# Fitting a nanobody to a greasy patch with an acidic edge

The site on this DUF721 domain-containing protein poses a mixed chemical problem. Leucines and phenylalanines sit on its helices beside a serine and a pair of acids. A binder has to cover the oily groups without leaving the polar ones cut off from both water and partners.

Nothing here is measured in a lab: every structure and every effect on binding is a computed prediction.

The target: MLTLKKAFEDLAKSNEFFRKLLIMSLLEDGTTQILGSAVSKHCAFKNFDSGIVTVVCDDIMWVNELRKMKRQVKKRIEQHLGLAISDLKIEIERRG

The starting nanobody: EVQLVESGGGLVQPGGSLRLSCAASRFTISSARLYWVRQAPGKGLEWVSEIKPGGDSTKYPDSVKGRFTISRDNAKNTLYLQMNSLRPEDTAVYYCAAIPFYPLSGGGRIALPYRGQGTLVTVSS

Predicted complex (target, then binder):
Amino acid sequence: MLTLKKAFEDLAKSNEFFRKLLIMSLLEDGTTQILGSAVSKHCAFKNFDSGIVTVVCDDIMWVNELRKMKRQVKKRIEQHLGLAISDLKIEIERRG
Amino acid sequence: EVQLVESGGGLVQPGGSLRLSCAASRFTISSARLYWVRQAPGKGLEWVSEIKPGGDSTKYPDSVKGRFTISRDNAKNTLYLQMNSLRPEDTAVYYCAAIPFYPLSGGGRIALPYRGQGTLVTVSS
């Protein structure tokens, strides 16, 4: 028999799913504004989980450029979303 | 109160087609981000389509791209999912969902999407 605790846990999992979907949609829509026109051709938002935004880039040069601007990009993300994030991870795109 | 009611599910053979509907009441769909999500037995939620307001821009994951088409009829306040070339792995309860707003200031309430009770699609021989 389902308990009230189980029902709240299931609702929390559903809320996490839809919250992530919304935040990723907002990041996707704002990629050029947040990253700039040059960087956005080579980097894209990959994930949002536990307050951590992940960006992947297609070349190590773009990873390094974005890392130089990490504080500024984090501020732009927070302004765009209207909420604070814990961290910005910048990674190189994995193949396969 | 806001209601989303899914319909059109049923039993269909592999390769078949179904059209799902999601009728909205007390909520205007034309300005919302709208989704179809599904949950296969014993599995978590999976996003299967998105339609944005304004330009009717659509998105699909690779698992359904080319087979599923999301659309809406603003005059009927109804969201649709056309599902073609159905496979057994498409068996799931399908939900429509709408995100009512994103709270910028963190103002009290959880910004939960509206969703219905779902409609079951079973793809089996």

Numbering is sequential along each chain, not an antibody scheme. At the start, the binder's framework residues V37, L45, W47 and R115 cover target F17, F18 and L21. Of its three binding loops, CDR3 adds hydrophobic packing, while CDR1 and CDR2 set R33, K52 and K59 against target E28 and D29. Each mutant is built on the best design so far, called the reference.

## 1. Positions 35 and 112

For Y to L at position 35 with L to T at position 112, the model predicts impaired binding. In the reference, Y35 lies against target L21 and hydrogen-bonds to target S25, while L112 meets target N15. The mutant cannot be placed reliably, so neither swap can be singled out. Both are dropped.

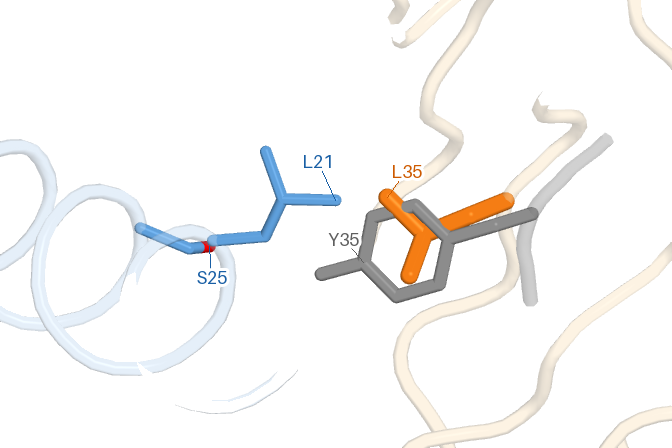
Y to L at position 35 beside target L21 and S25, with the old side chain gray, the new one orange and the target blue. In every panel, a dashed line is a polar contact in that particular model; the description keeps to bonds found in a majority of the models.

## 2. Positions 99 and 104

Combining I to E at position 99 with L to S at position 104 probably impairs binding. Binder I99 rests on target L22, whereas L104 has no lasting contact. No trustworthy structure emerges, but pressing a charge against leucine is a plausible cost. The reference stays.

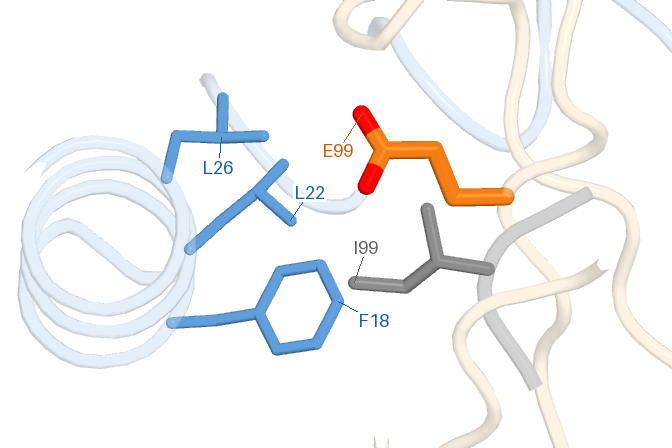
I to E at position 99, with target F18, L22 and L26.

## 3. Positions 33 and 35

R to G at position 33 and Y to H at position 35 are together predicted to weaken binding. Binder R33 forms a salt bridge with target D29 and, like Y35, touches target S25. The new arrangement is uncertain, but glycine has no side chain to supply that bridge. Neither swap is kept.

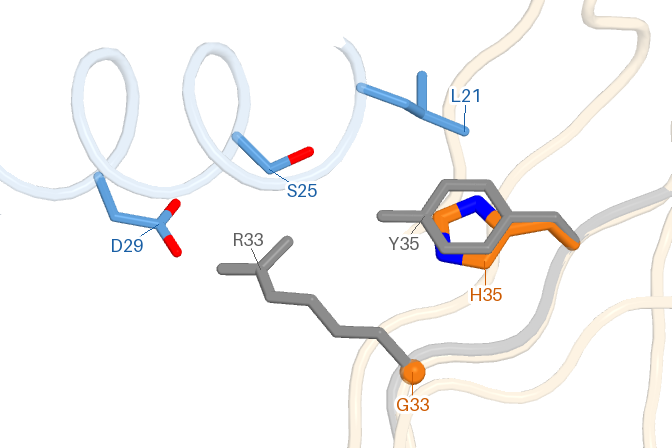
R to G at position 33 and Y to H at position 35, overlaid on the reference pose near target L21, S25 and D29.

## 4. Positions 105, 112 and 113

Grafting on S to P at position 105, L to P at position 112 and P to V at position 113 leaves the modelled grip about the same. The binder shifts, and position 112 lets go of target N15. Valine takes over proline's packing on target F18, while position 105 remains unengaged. The reference stands.

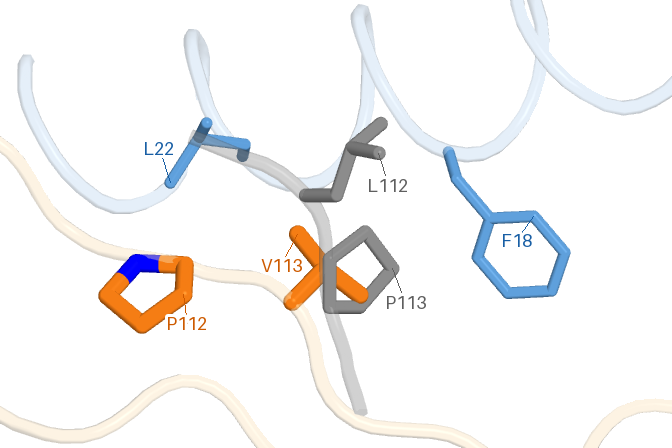
L to P at position 112 and P to V at position 113, with target F18 and L22.

## 5. Positions 53, 110 and 112

With P to I at position 53, I to L at position 110 and L to I at position 112, estimated affinity is close to that of the reference, which stays. In a shifted pose, binder L110 grazes target L22 and binder L45 reaches target F18, while I53 finds no partner. The contact with target N15 again disappears, suggesting that it matters little.

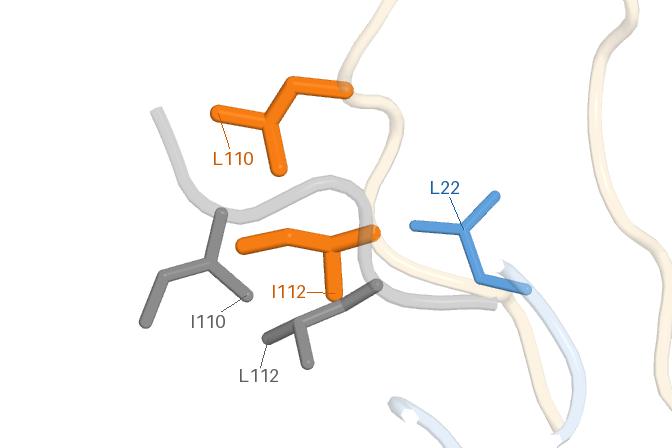
I to L at position 110 and L to I at position 112, near target L22.

## 6. Positions 33 and 104

The mutant with R to D at position 33 and L to N at position 104 is predicted to lower affinity sharply and is discarded. It yields no dependable pose. Aspartate puts a negative charge where arginine pairs with target D29, so attraction may turn into repulsion.

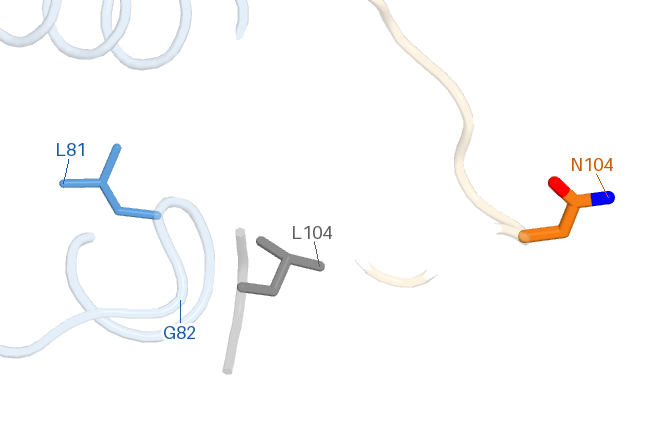
L to N at position 104, overlaid on the reference pose near target L81 and G82.

## 7. Positions 35 and 102

For Y to V at position 35 with Y to S at position 102, the model returns essentially unaltered binding. Valine gives up tyrosine's contacts with target L21 and S25 and only brushes target F18. Position 102 has no stable contact either way. The reference stays, but its Y35 hydrogen bond looks dispensable, so losing that bond is unlikely to explain mutant 1 alone.

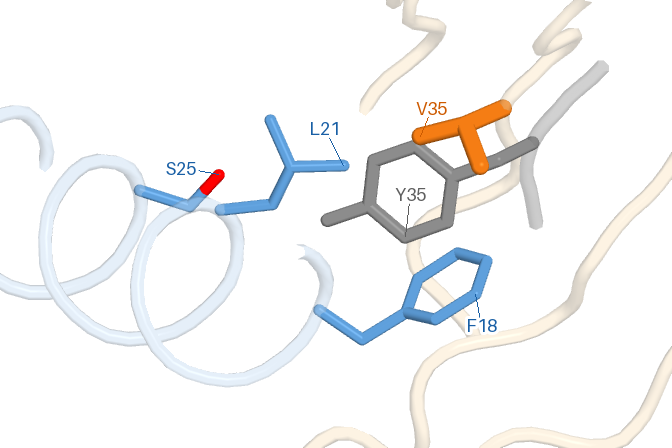
Y to V at position 35, with target F18, L21 and S25.

## 8. Positions 33 and 102

R to N at position 33, paired with Y to F at position 102, probably impairs binding. The mutant's placement is unresolved, but short, neutral asparagine cannot reproduce the salt bridge to target D29. Both swaps are set aside.

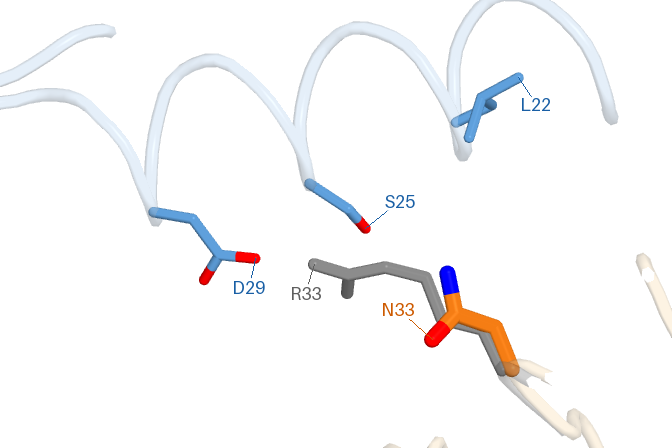
R to N at position 33, overlaid on the reference pose near target L22, S25 and D29.

## 9. Positions 33 and 102 again

R to Q at position 33 and Y to D at position 102 weaken computed binding, and neither is kept. Again there is no reliable structure. Glutamine is longer than asparagine but equally uncharged, hinting that polarity alone does not satisfy target D29. The added acid at position 102 may also contribute.

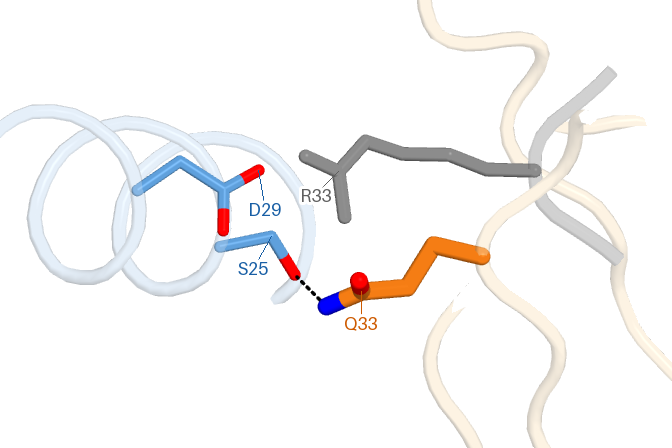
R to Q at position 33, with target S25 and D29.

## 10. Positions 59, 102 and 104

Adding K to N at position 59, Y to S at position 102 and L to V at position 104 leaves the predicted grip much as it is. At position 59, a salt bridge to target E28 becomes a hydrogen bond. Binder K52 gains its own bridge to that acid, which may compensate. The other two positions stay unengaged, and the reference holds.

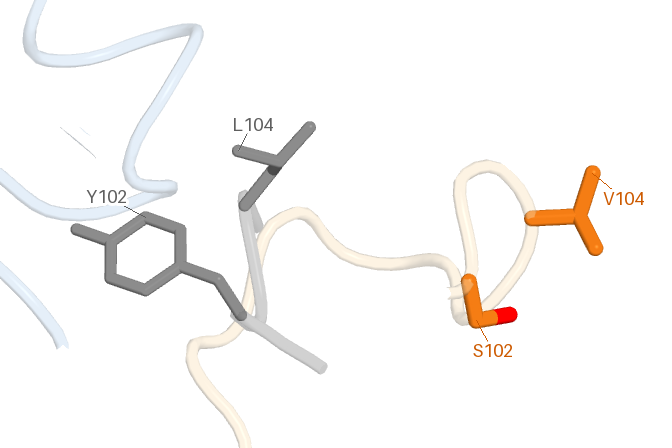
Y to S at position 102 and L to V at position 104, with no target residue close enough to draw.

## 11. Positions 100 and 109

With P to K at position 100 and R to I at position 109, affinity is estimated to be higher, and this becomes the reference. Binder R109 has no steady partner, but isoleucine lightly touches target R19, L26, L81 and L83. As the pose shifts, binder L45 gains target F18 and binder L112 leaves target N15.

A hydrophobic side chain may suit those leucines better. Position 100 makes no lasting contact, but removing its proline could also let the loop rearrange.

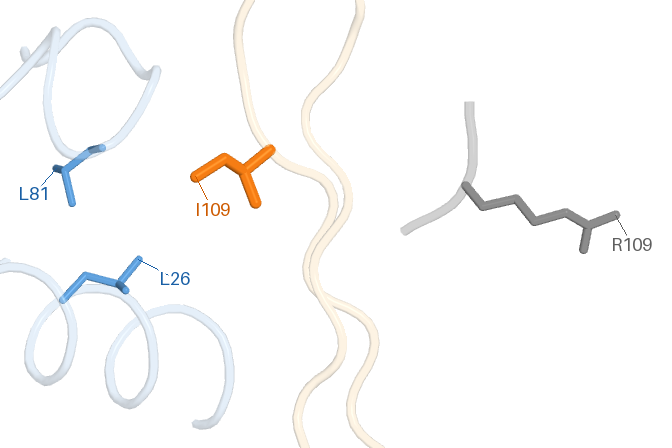
R to I at position 109, with target L26 and L81.

## 12. Positions 101 and 109

F to Y at position 101 with I to R at position 109 is computed to lower affinity, so the reference stays. Binder F101 sits on target L22, whereas tyrosine lies against target L26 and hydrogen-bonds to D29. The restored arginine only skims target D29 and H80. The new polar contacts apparently fail to repay the lost hydrophobic ones.

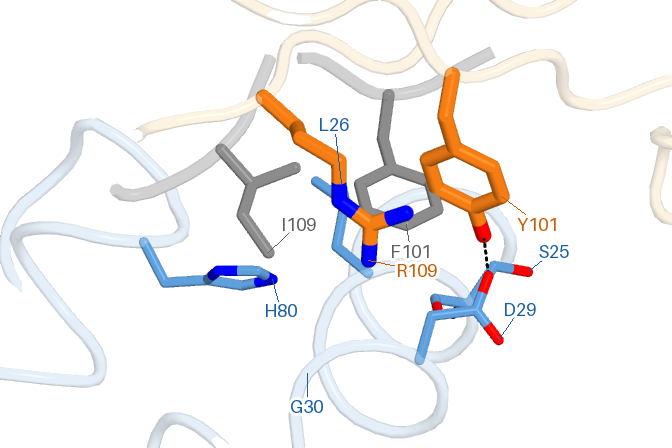
F to Y at position 101 and I to R at position 109, with target L26, D29 and H80.

## 13. Positions 101, 112 and 113

For F to L at position 101, L to I at position 112 and P to V at position 113, the model predicts improved binding. All three carry forward.

Their own contacts do not explain the gain: position 101 still meets target L22, 113 still meets target F18, and 112 stays free. The binder does resettle, however. Its R33 now lies on target L22 and hydrogen-bonds to S25, and its K52 bonds to that serine's backbone. In exchange, binder Y35 loses its hydrogen bond and V37 leaves target F18.

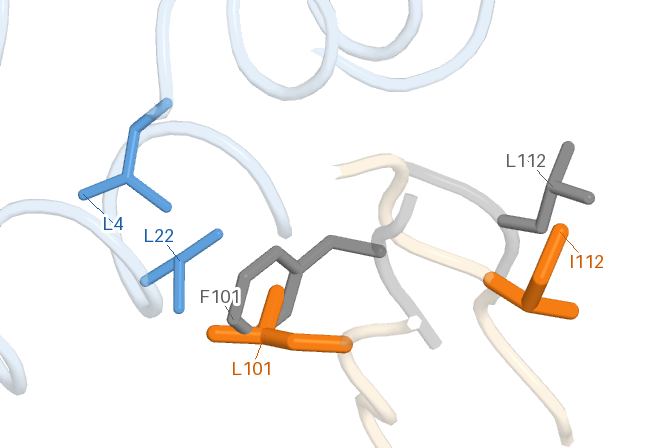
F to L at position 101 and L to I at position 112, with target L4 and L22.

## 14. Positions 33, 104 and 110

R to K at position 33, L to I at position 104 and I to M at position 110 probably impair binding severely, and all are dropped. Lysine pairs with target E28, abandoning arginine's contacts with target L22, S25 and D29. Positions 104 and 110 both leave target K6, with methionine moving to target M1, L2 and T3. The shift also separates binder W47 from target L21. Positive charge alone may not suffice at position 33, though three swaps share the result.

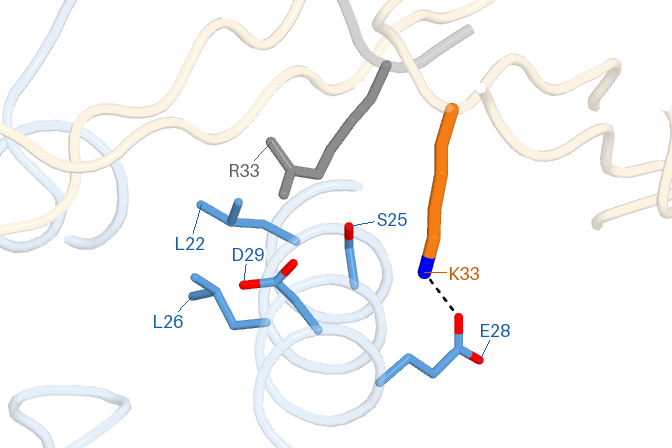
R to K at position 33, with target L22, S25, E28 and D29.

## 15. Positions 57 and 110

S to K at position 57 and I to L at position 110 are expected to leave binding roughly as is. Position 57 has no stable contact before or after, and leucine loses isoleucine's packing on target K6 at little apparent cost. The reference is unchanged.

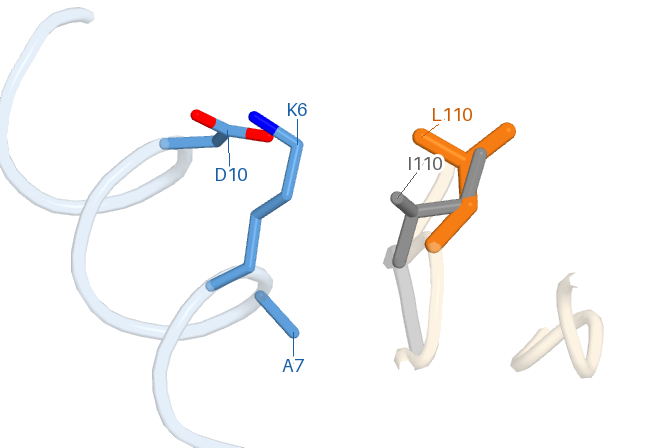
I to L at position 110, with target K6, A7 and D10.

## 16. Positions 57 and 108

Grafting S to K at position 57 and G to A at position 108 onto the reference tightens its predicted grip, and both are kept. Glycine only grazes target L2 and T3, while alanine settles against target K6, which binder L104 releases. The added methyl may both pack and stiffen the loop. Since binder K57 still has no partner, alanine is the likelier contributor, although it is never tested alone.

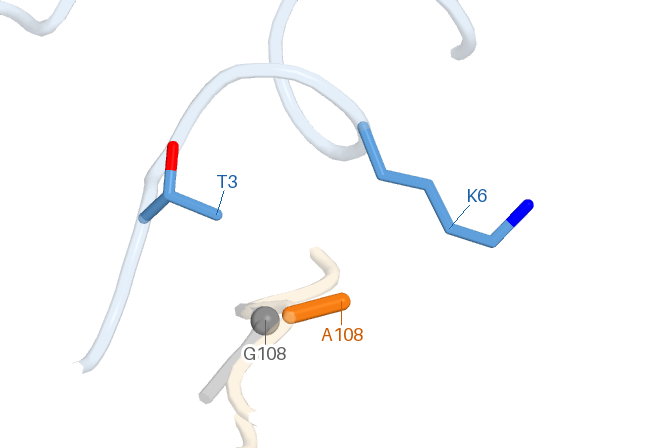
G to A at position 108, with target T3 and K6.

## 17. Positions 56, 109 and 110

With D to G at position 56, I to P at position 109 and I to L at position 110, estimated affinity falls far below that of the reference. Binder I109 nestles against target L2, T3 and L4 and makes backbone hydrogen bonds with target T3 and A7. Proline retains only the L4 contact, plausibly because it has no backbone NH to donate.

Position 110 slides from target K6 toward the start of that chain, and binder R33 and K52 lose their bonds to target S25. Position 56 stays unengaged. These swaps are dropped.

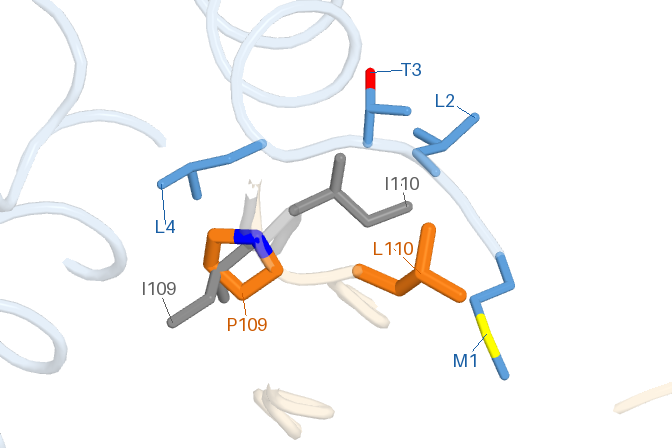
I to P at position 109 and I to L at position 110, with target M1, L2, T3 and L4.

## What this target wants

The best design is mutant 16, which carries the swaps from mutants 11, 13 and 16 and is predicted to bind far better than the start.

Its sequence: EVQLVESGGGLVQPGGSLRLSCAASRFTISSARLYWVRQAPGKGLEWVSEIKPGGDKTKYPDSVKGRFTISRDNAKNTLYLQMNSLRPEDTAVYYCAAIKLYPLSGGAIIAIVYRGQGTLVTVSS

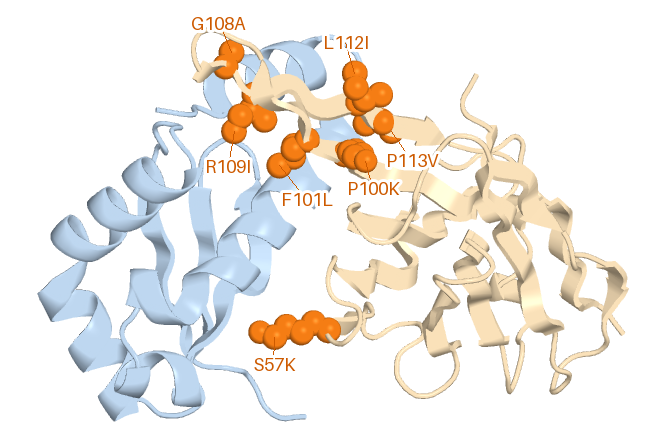
The final complex, with the target pale blue, the binder pale orange and side chains that differ from the start as orange spheres.

The predictions favor a hydrophobic cover for target F17, F18, L21 and L22, supplied by binder Y35, V37, L45, W47, A97, I99, L101 and V113. At the acidic edge they favor arginine at position 33, which combines packing, hydrogen bonding and charge, supported by K52. Every mutant replacing that arginine fares worse, though each carries other swaps.

They also favor a CDR3 that runs along the target's first residues, with alanine at 108, isoleucine at 109 and backbone hydrogen bonds from positions 107 and 109. Binder positions 59, 102 and 112 look more forgiving. The changes to avoid appear to be an acid at position 33 or 99, a shorter or neutral substitute for R33, and arginine or proline at 109.